# Side-chain swaps in a minibinder against a PPC domain protein

The target was a PPC domain-containing protein from Alcaligenaceae.

Target sequence: MTDKIECGRVGRIVTARLMCNDDLVTGIEDACVKYGINRAFVKSGLGSLFRTSLMQNEGAHAKTIEVSGFAVEVLSLNGEIELAPATQTPVARLYGIVADNQGTVFAGRFVKSEAPVCVTVEVVIQEWIASDERYG

Starting binder: MSEITEEEKKILKRLLKEIEDHMPDFPEDDYILRILREIERVIKELLNDDDDDVSPETRKKQIENYEFAVKHLREEVKELRKKKKRR

Folding the sequences together gives this model.
Amino acid sequence: MTDKIECGRVGRIVTARLMCNDDLVTGIEDACVKYGINRAFVKSGLGSLFRTSLMQNEGAHAKTIEVSGFAVEVLSLNGEIELAPATQTPVARLYGIVADNQGTVFAGRFVKSEAPVCVTVEVVIQEWIASDERYG
Amino acid sequence: MSEITEEEKKILKRLLKEIEDHMPDFPEDDYILRILREIERVIKELLNDDDDDVSPETRKKQIENYEFAVKHLREEVKELRKKKKRR
Repeated sequence: MTDKIECGRVGRIVTARLMCNDDLVTGIEDACVKYGINRAFVKSGLGSLFRTSLMQNEGAHAKTIEVSGFAVEVLSLNGEIELAPATQTPVARLYGIVADNQGTVFAGRFVKSEAPVCVTVEVVIQEWIASDERYG
Repeated sequence: MSEITEEEKKILKRLLKEIEDHMPDFPEDDYILRILREIERVIKELLNDDDDDVSPETRKKQIENYEFAVKHLREEVKELRKKKKRR
């Protein structure tokens, strides 16, 4: 049965502290590699970035904005981690809300390699374990 | 092999001096001052450690981040000085 609804449970909960100059996206992917996490949800993130690029809208109307201002605060971070079939590495799709130093709020998808951490960003990653896994 | 070049050292020293020259313009416990202290610390570590493990591409991005921060620092200092003169 190829249902669109999937049952499962939370596996490991990993907290990660990304440091100055780590990239938000690749830093989370690297944390998943370190712990062997192939499926997960990113449930929170708080901290600061030097700058970030956010992709807004989708398809033909997609655009990327650059958020700058010393520094850019991460107010909300959510996302999914899935194993990329071609590379067999976890790939993160991260969305969130940031504020610049003037308090202006922006939302979108974090562009990989364009979200360098300023001081720290602390992240919560929840591993997802599909329903076929039974506790014995 | 991944040693900081002399040109990169010159850029980092210039950025460090500008950061340190502007730090007194911020109130104690200011959020920006905390960030400047962290950047100051990181630049000093880079200048003192010739066995840096980062690739040249990564170091270029790091320097760009510091240059970006100093550019915005200049704007913040201009606004702080305007407020002080109005008083």

All structures and binding effects described here came from computation, not measurement.

## Sites on binder helices 2 and 3

With Q62→M in place on helix 3, predicted binding was weaker than for the starting design, which served as the reference. Methionine replaced a polar amide with a greasy chain, but neither design docked reliably, so no contact could explain the drop.

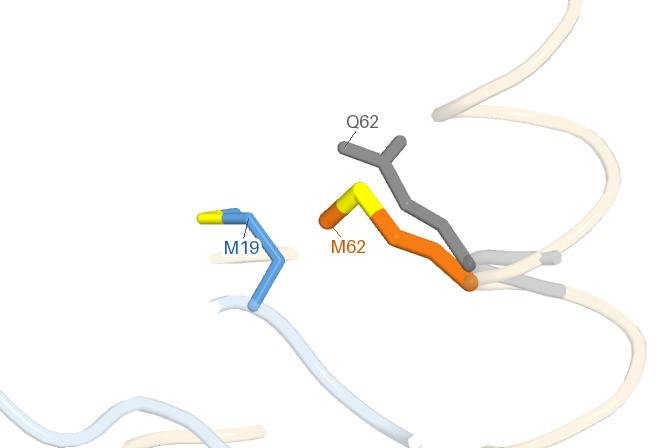
Q62→M near target M19, with the old binder laid onto the new pose; close-ups show old side chains gray, new ones orange and target residues blue. In every panel, a dashed line is a polar contact in that particular model; some don't hold up in repeat predictions, and the text doesn't count them.

V42→Y, on helix 2, gave essentially no change in predicted binding. The tyrosine rested against target C20, whereas the valine design had no dependable placement. That contact brought no advantage, and the reference stayed.

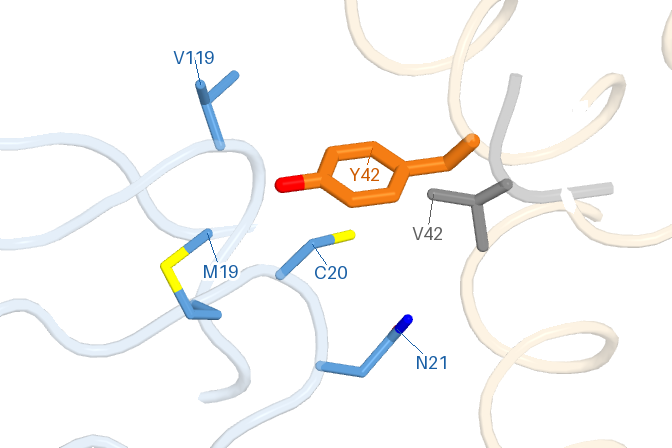
V42→Y with target M19, C20, N21 and V119.

In this model, H72→N on helix 3 appeared to leave the binder no better or worse at binding. Trading the ring for a small amide left the docking as uncertain as before.

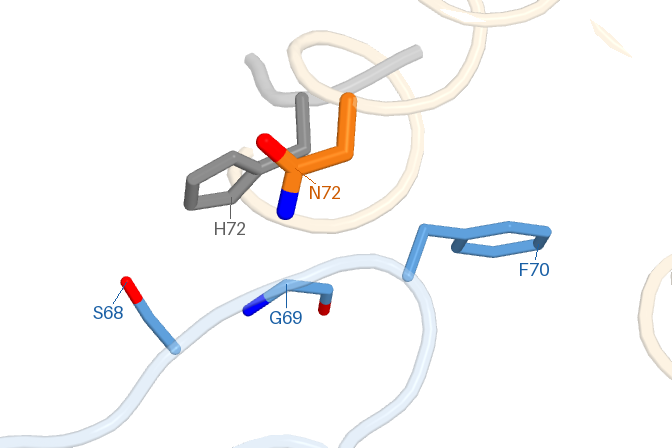
H72→N with target S68, G69 and F70.

The combination of Q62→E, F68→S and E76→R was a probable wash for predicted binding. This candidate moved charges and removed an aromatic ring along helix 3, still without settling on the target.

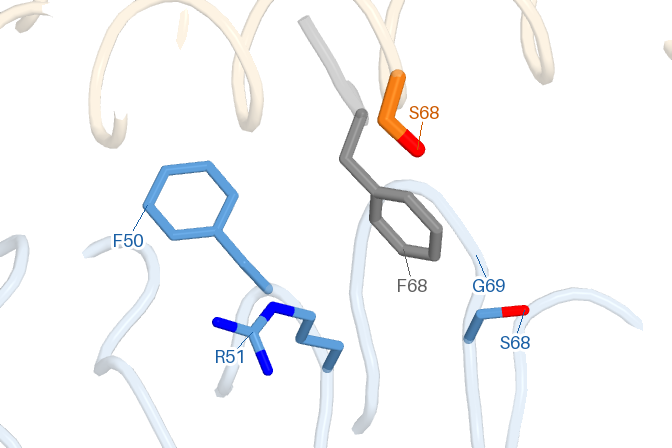
F68→S with target F50, R51, S68 and G69.

Following V42→S, the binder was predicted to bind about as strongly as before. The small polar side chain gave no clear docking, and like tyrosine it offered no gain over valine.

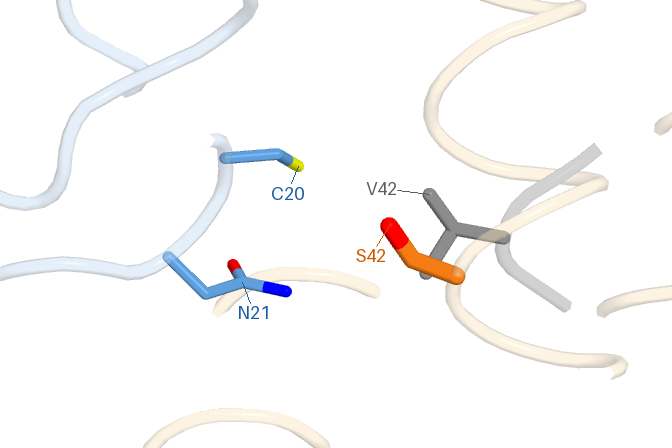
V42→S with target C20 and N21.

The modeled complex suggested that N65→L, on helix 3, loosened binding relative to the reference. Leucine is close to asparagine in size, but its side chain cannot hydrogen-bond. With both placements uncertain, the cause remained open, and the starting design was kept.

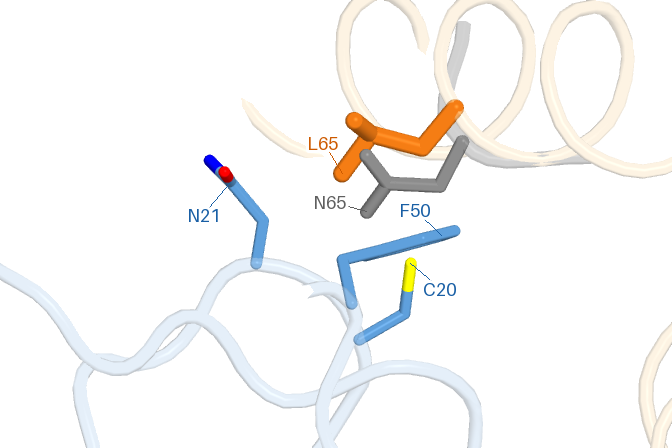
N65→L near target C20, N21 and F50, with the old binder laid onto the new pose.

## Helix 3 opposite target F50 and F70

With A69→F, H72→F and L80→A in place, predicted binding was stronger than for the reference. The binder now had a defined position. Its F69 packed against target F50, F70 and C118, its F72 lay along target S68, G69 and F70, and its A80 made no lasting contact.

The new rings plausibly covered an exposed hydrophobic patch, and a flat ring can sit close to the backbone at a glycine. No swap was tested alone, so the credit belonged to the set. All three were carried forward as the new reference.

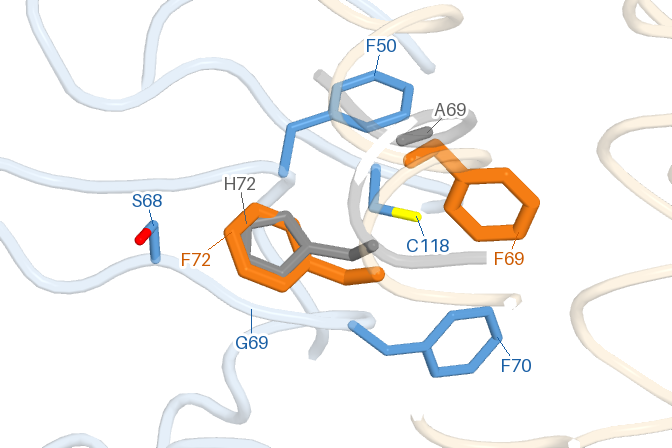
H72→F and A69→F with target F50, S68, G69, F70 and C118.

## The target loop at N21 and the neighboring patch

N65→T made a far worse binder by prediction. In the reference, binder N65 hydrogen-bonded to target N21 and nestled against target F50 and P116. With threonine, the docking became unreliable. Its shorter, branched side chain probably could not fill both roles, and the earlier leucine had also lacked the amide.

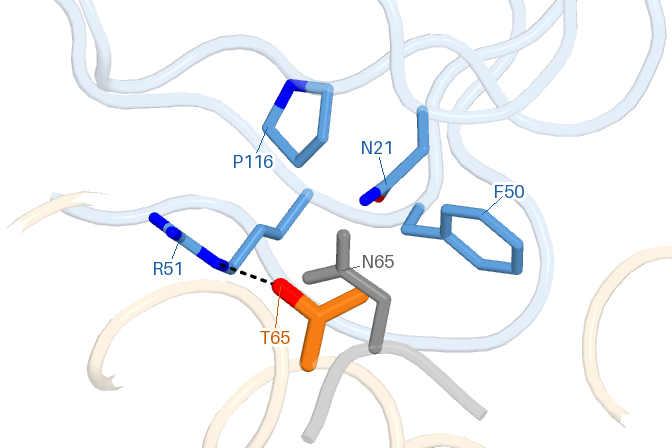
N65→T with target N21, F50, R51 and P116.

In this model, E38→W, Q62→H and N65→T together appeared to leave the binder much worse at binding. Binder E38 had touched target V119, while Q62 and N65 had met target N21. The candidate had no trustworthy placement. Since N65→T alone had been very damaging, little could be learned about the other swaps.

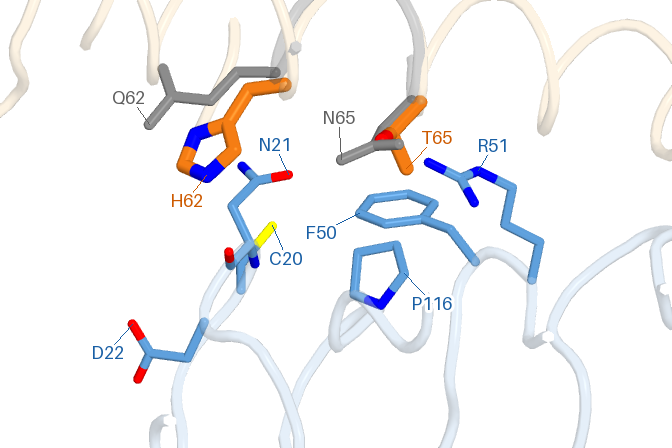
N65→T and Q62→H, laid onto the earlier design's pose, with target C20, N21, D22, F50, R51 and P116.

I39→F, on helix 2, was a probable impairment of predicted binding. Binder I39 had fitted against target F50 and C118, and the phenylalanine candidate no longer docked convincingly. A broad, rigid ring may have been the wrong shape for that space.

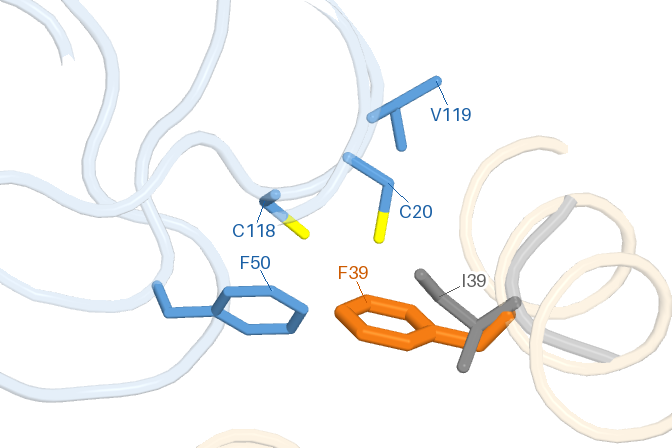
I39→F, laid onto the earlier design's pose, with target C20, F50, C118 and V119.

Following I32→K, I35→W and N65→Y, the binder was predicted to bind far more weakly. Both binder isoleucines had leaned on target F70, with I35 also reaching target V119. The swaps put charge and bulk at this nonpolar surface and removed the amide that bonded to target N21. Any of these could have caused the loss of a defined pose.

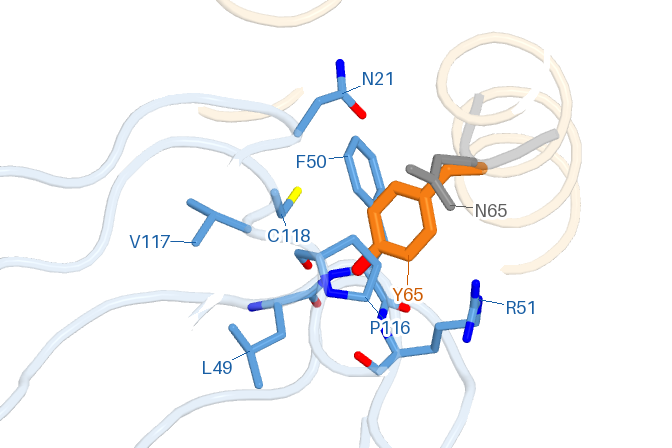
N65→Y, laid onto the earlier design's pose, with target N21, L49, F50, R51, P116, V117 and C118.

## Contacts around target F70 and the polar edges

The modeled complex suggested that E38→G, F69→Y and F72→A together loosened binding. Glycine removed the side chain touching target V119, tyrosine added a hydroxyl where binder F69 had met target F50, F70 and C118, and alanine removed the ring beside target G69. The docking became uncertain, possibly through poorer hydrophobic packing, though the individual effects could not be separated.

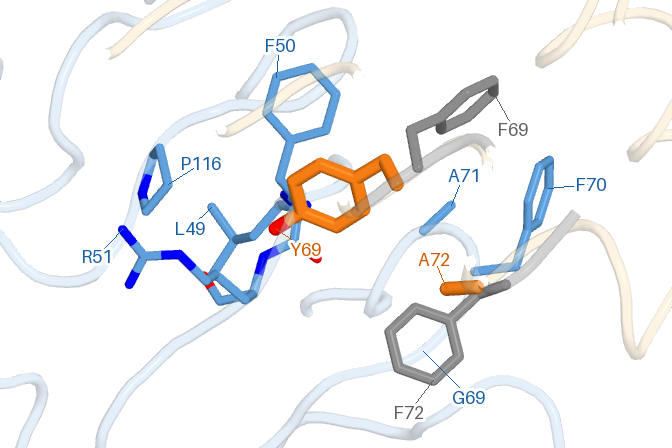
F69→Y and F72→A, laid onto the earlier design's pose, with target L49, F50, R51, G69, F70, A71 and P116.

With I39→L, Q62→R and E76→L in place, predicted binding was weaker than for the reference. Binder L39 kept target F50 but lost C118, and R62 still touched target N21. Binder L76 stayed against target F70 but could not make the glutamate's hydrogen bond to target N101. The unchanged binder L73 also lost contact with target F70. These losses may have added up.

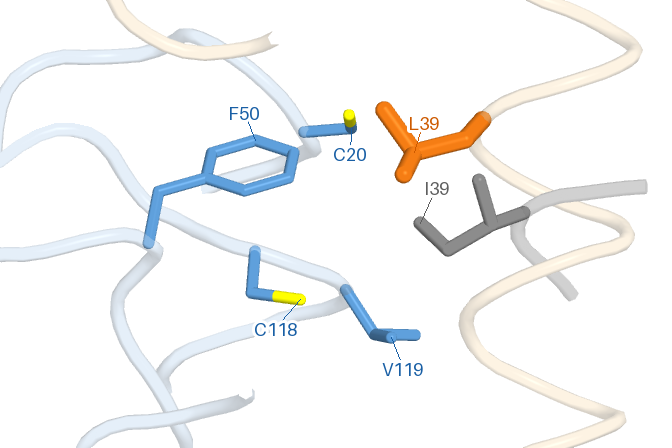
I39→L with target C20, F50, C118 and V119.

E76→S gave a much poorer binder in the prediction. Binder E76 had both lain against target F70 and hydrogen-bonded to target N101, and with serine the placement became doubtful. Glutamate probably suited the site by pairing a long stem with a polar tip: serine lacked the reach, and leucine had lacked the tip.

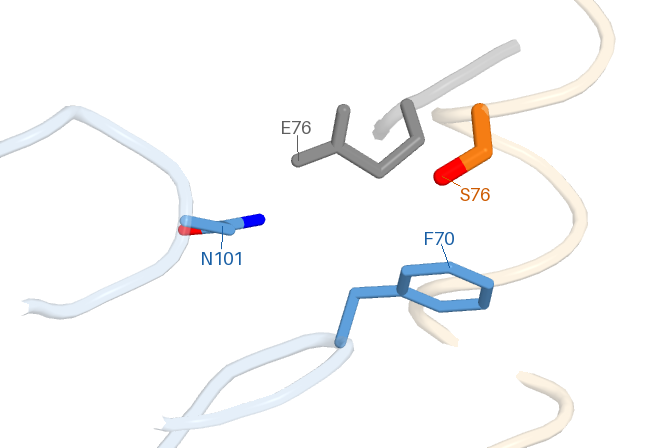
E76→S with target F70 and N101.

In this model, Q62→V appeared to leave the binder far worse at binding. Binder Q62 had rested on target N21, while the valine candidate found no reliable position. Valine is short, nonpolar and less comfortable in a helix, which may have mattered, but the modest original contact did not fully explain so large a drop. The reference remained the design carrying F69, F72 and A80.

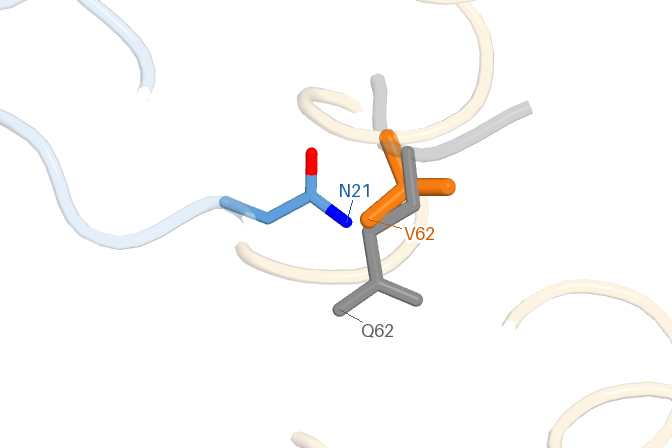
Q62→V with target N21.

## Binder side chains facing target C20 and R51

Y66→F, on helix 3, was a probable improvement in predicted binding, and a large one. Binder Y66 had hydrogen-bonded to target N21 and packed against target F50. Phenylalanine gave up the bond, kept F50 and gained target C20. Removing the hydroxyl may have let the ring settle onto a more nonpolar surface, outweighing the lost bond. This candidate became the reference.

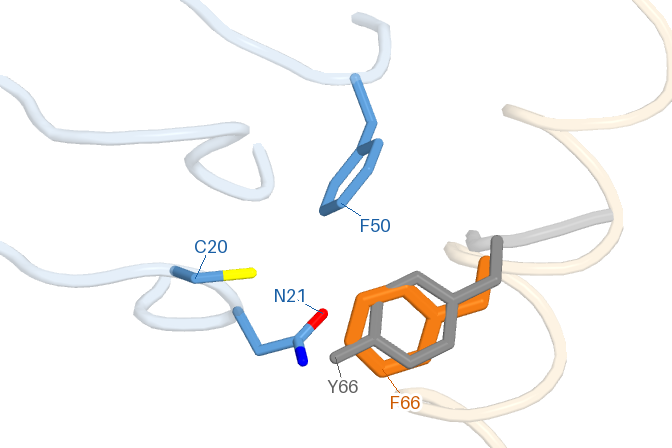
Y66→F with target C20, N21 and F50.

Following F68→L, on helix 3, the binder was predicted to bind more strongly. Binder F68 had touched target R51 and S68, whereas leucine touched only R51. The contacts did not explain the gain, although a smaller side chain that favors helices may have fitted this edge more easily. L68 joined the reference.

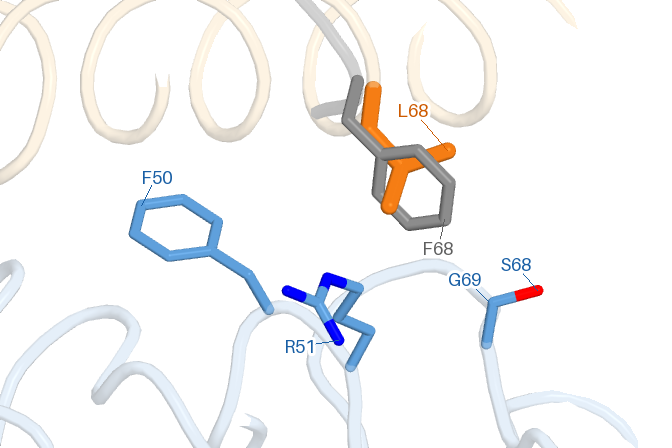
F68→L with target F50, R51, S68 and G69.

## Helix 2 and its neighbors

The modeled complex suggested that D30→P, I35→V and F66→Y together greatly loosened binding. Binder position 30, in a loop, had no persistent target contact before or after. Binder I35 had packed against target F70, but the shorter valine only grazed target F70, A71, C118 and V119, and binder L36 lost F70 as well. Binder Y66 kept target C20 but lost F50. Reversing the favorable swap at 66 probably contributed, though its share was not isolated.

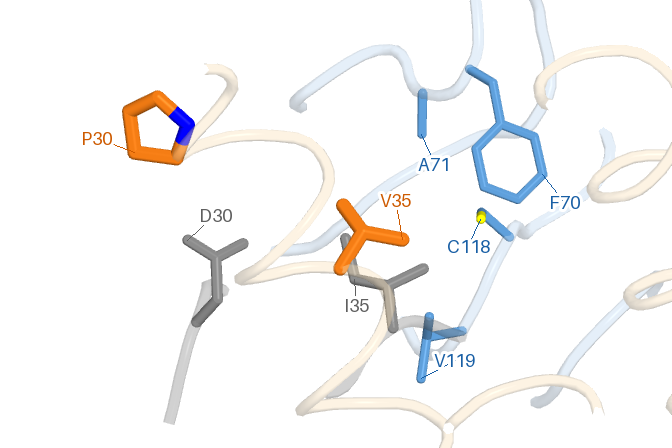
I35→V and D30→P with target F70, A71, C118 and V119.

With I39→F in place, this time alongside F66 and L68, predicted binding was weaker than for the reference. The ring kept target F50 and C118 and added C20, and binder I35 gained target V119. However, binder L36 lost target F70, E38 lost target V119, and F69 lost target C118. The extra bulk seemed to disturb neighboring contacts, consistent with this swap's earlier result, so I39 stayed.

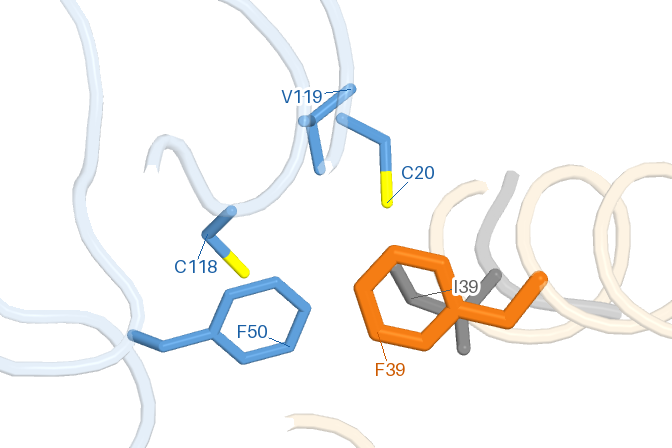
I39→F with target C20, F50, C118 and V119.

## What the target wanted from a binder

The best design carried Y66→F, F68→L, A69→F, H72→F and L80→A. It was predicted to bind far better than the start, with a confidently modeled interface.

Its sequence: MSEITEEEKKILKRLLKEIEDHMPDFPEDDYILRILREIERVIKELLNDDDDDVSPETRKKQIENFELFVKFLREEVKEARKKKKRR

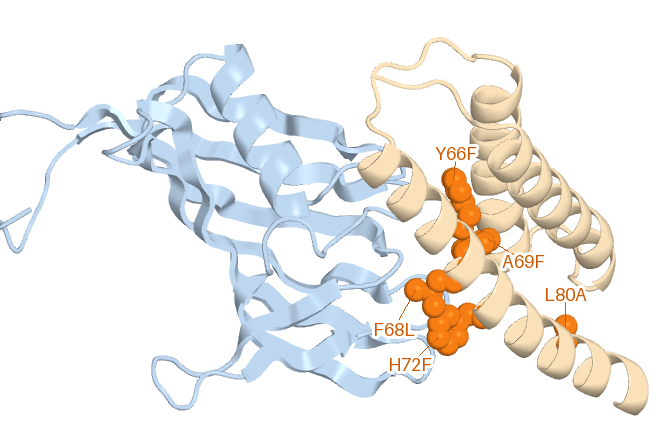
The whole final complex, with the target pale blue, the binder pale orange and side chains that differ from the start as orange spheres.

The predictions favored two helices covering target F50, F70 and their neighbors with nonpolar side chains. On binder helix 3, phenylalanine at 66 met target C20 and F50, while those at 69 and 72, introduced together, joined L73 around target F70. Leucine was preferred to phenylalanine at binder 68, beside target R51. On binder helix 2, aliphatic I32, I35 and L36 lined target F70, I39 fitted against target F50 and C118, E38 touched target V119, and V42 touched target C20.

Around this patch, the predictions favored polar side chains with enough reach: binder N65 and Q62 at target N21, and binder E76 at target N101. Binder Y31 also hydrogen-bonded to target E73, though it was never varied.

The predictions argued against shortening binder 62, 65 or 76, placing an aromatic ring at 39, or keeping a hydroxyl on the ring at 66. On this surface, a side chain that fitted with its neighbors appeared to matter more than an extra contact or hydrogen bond.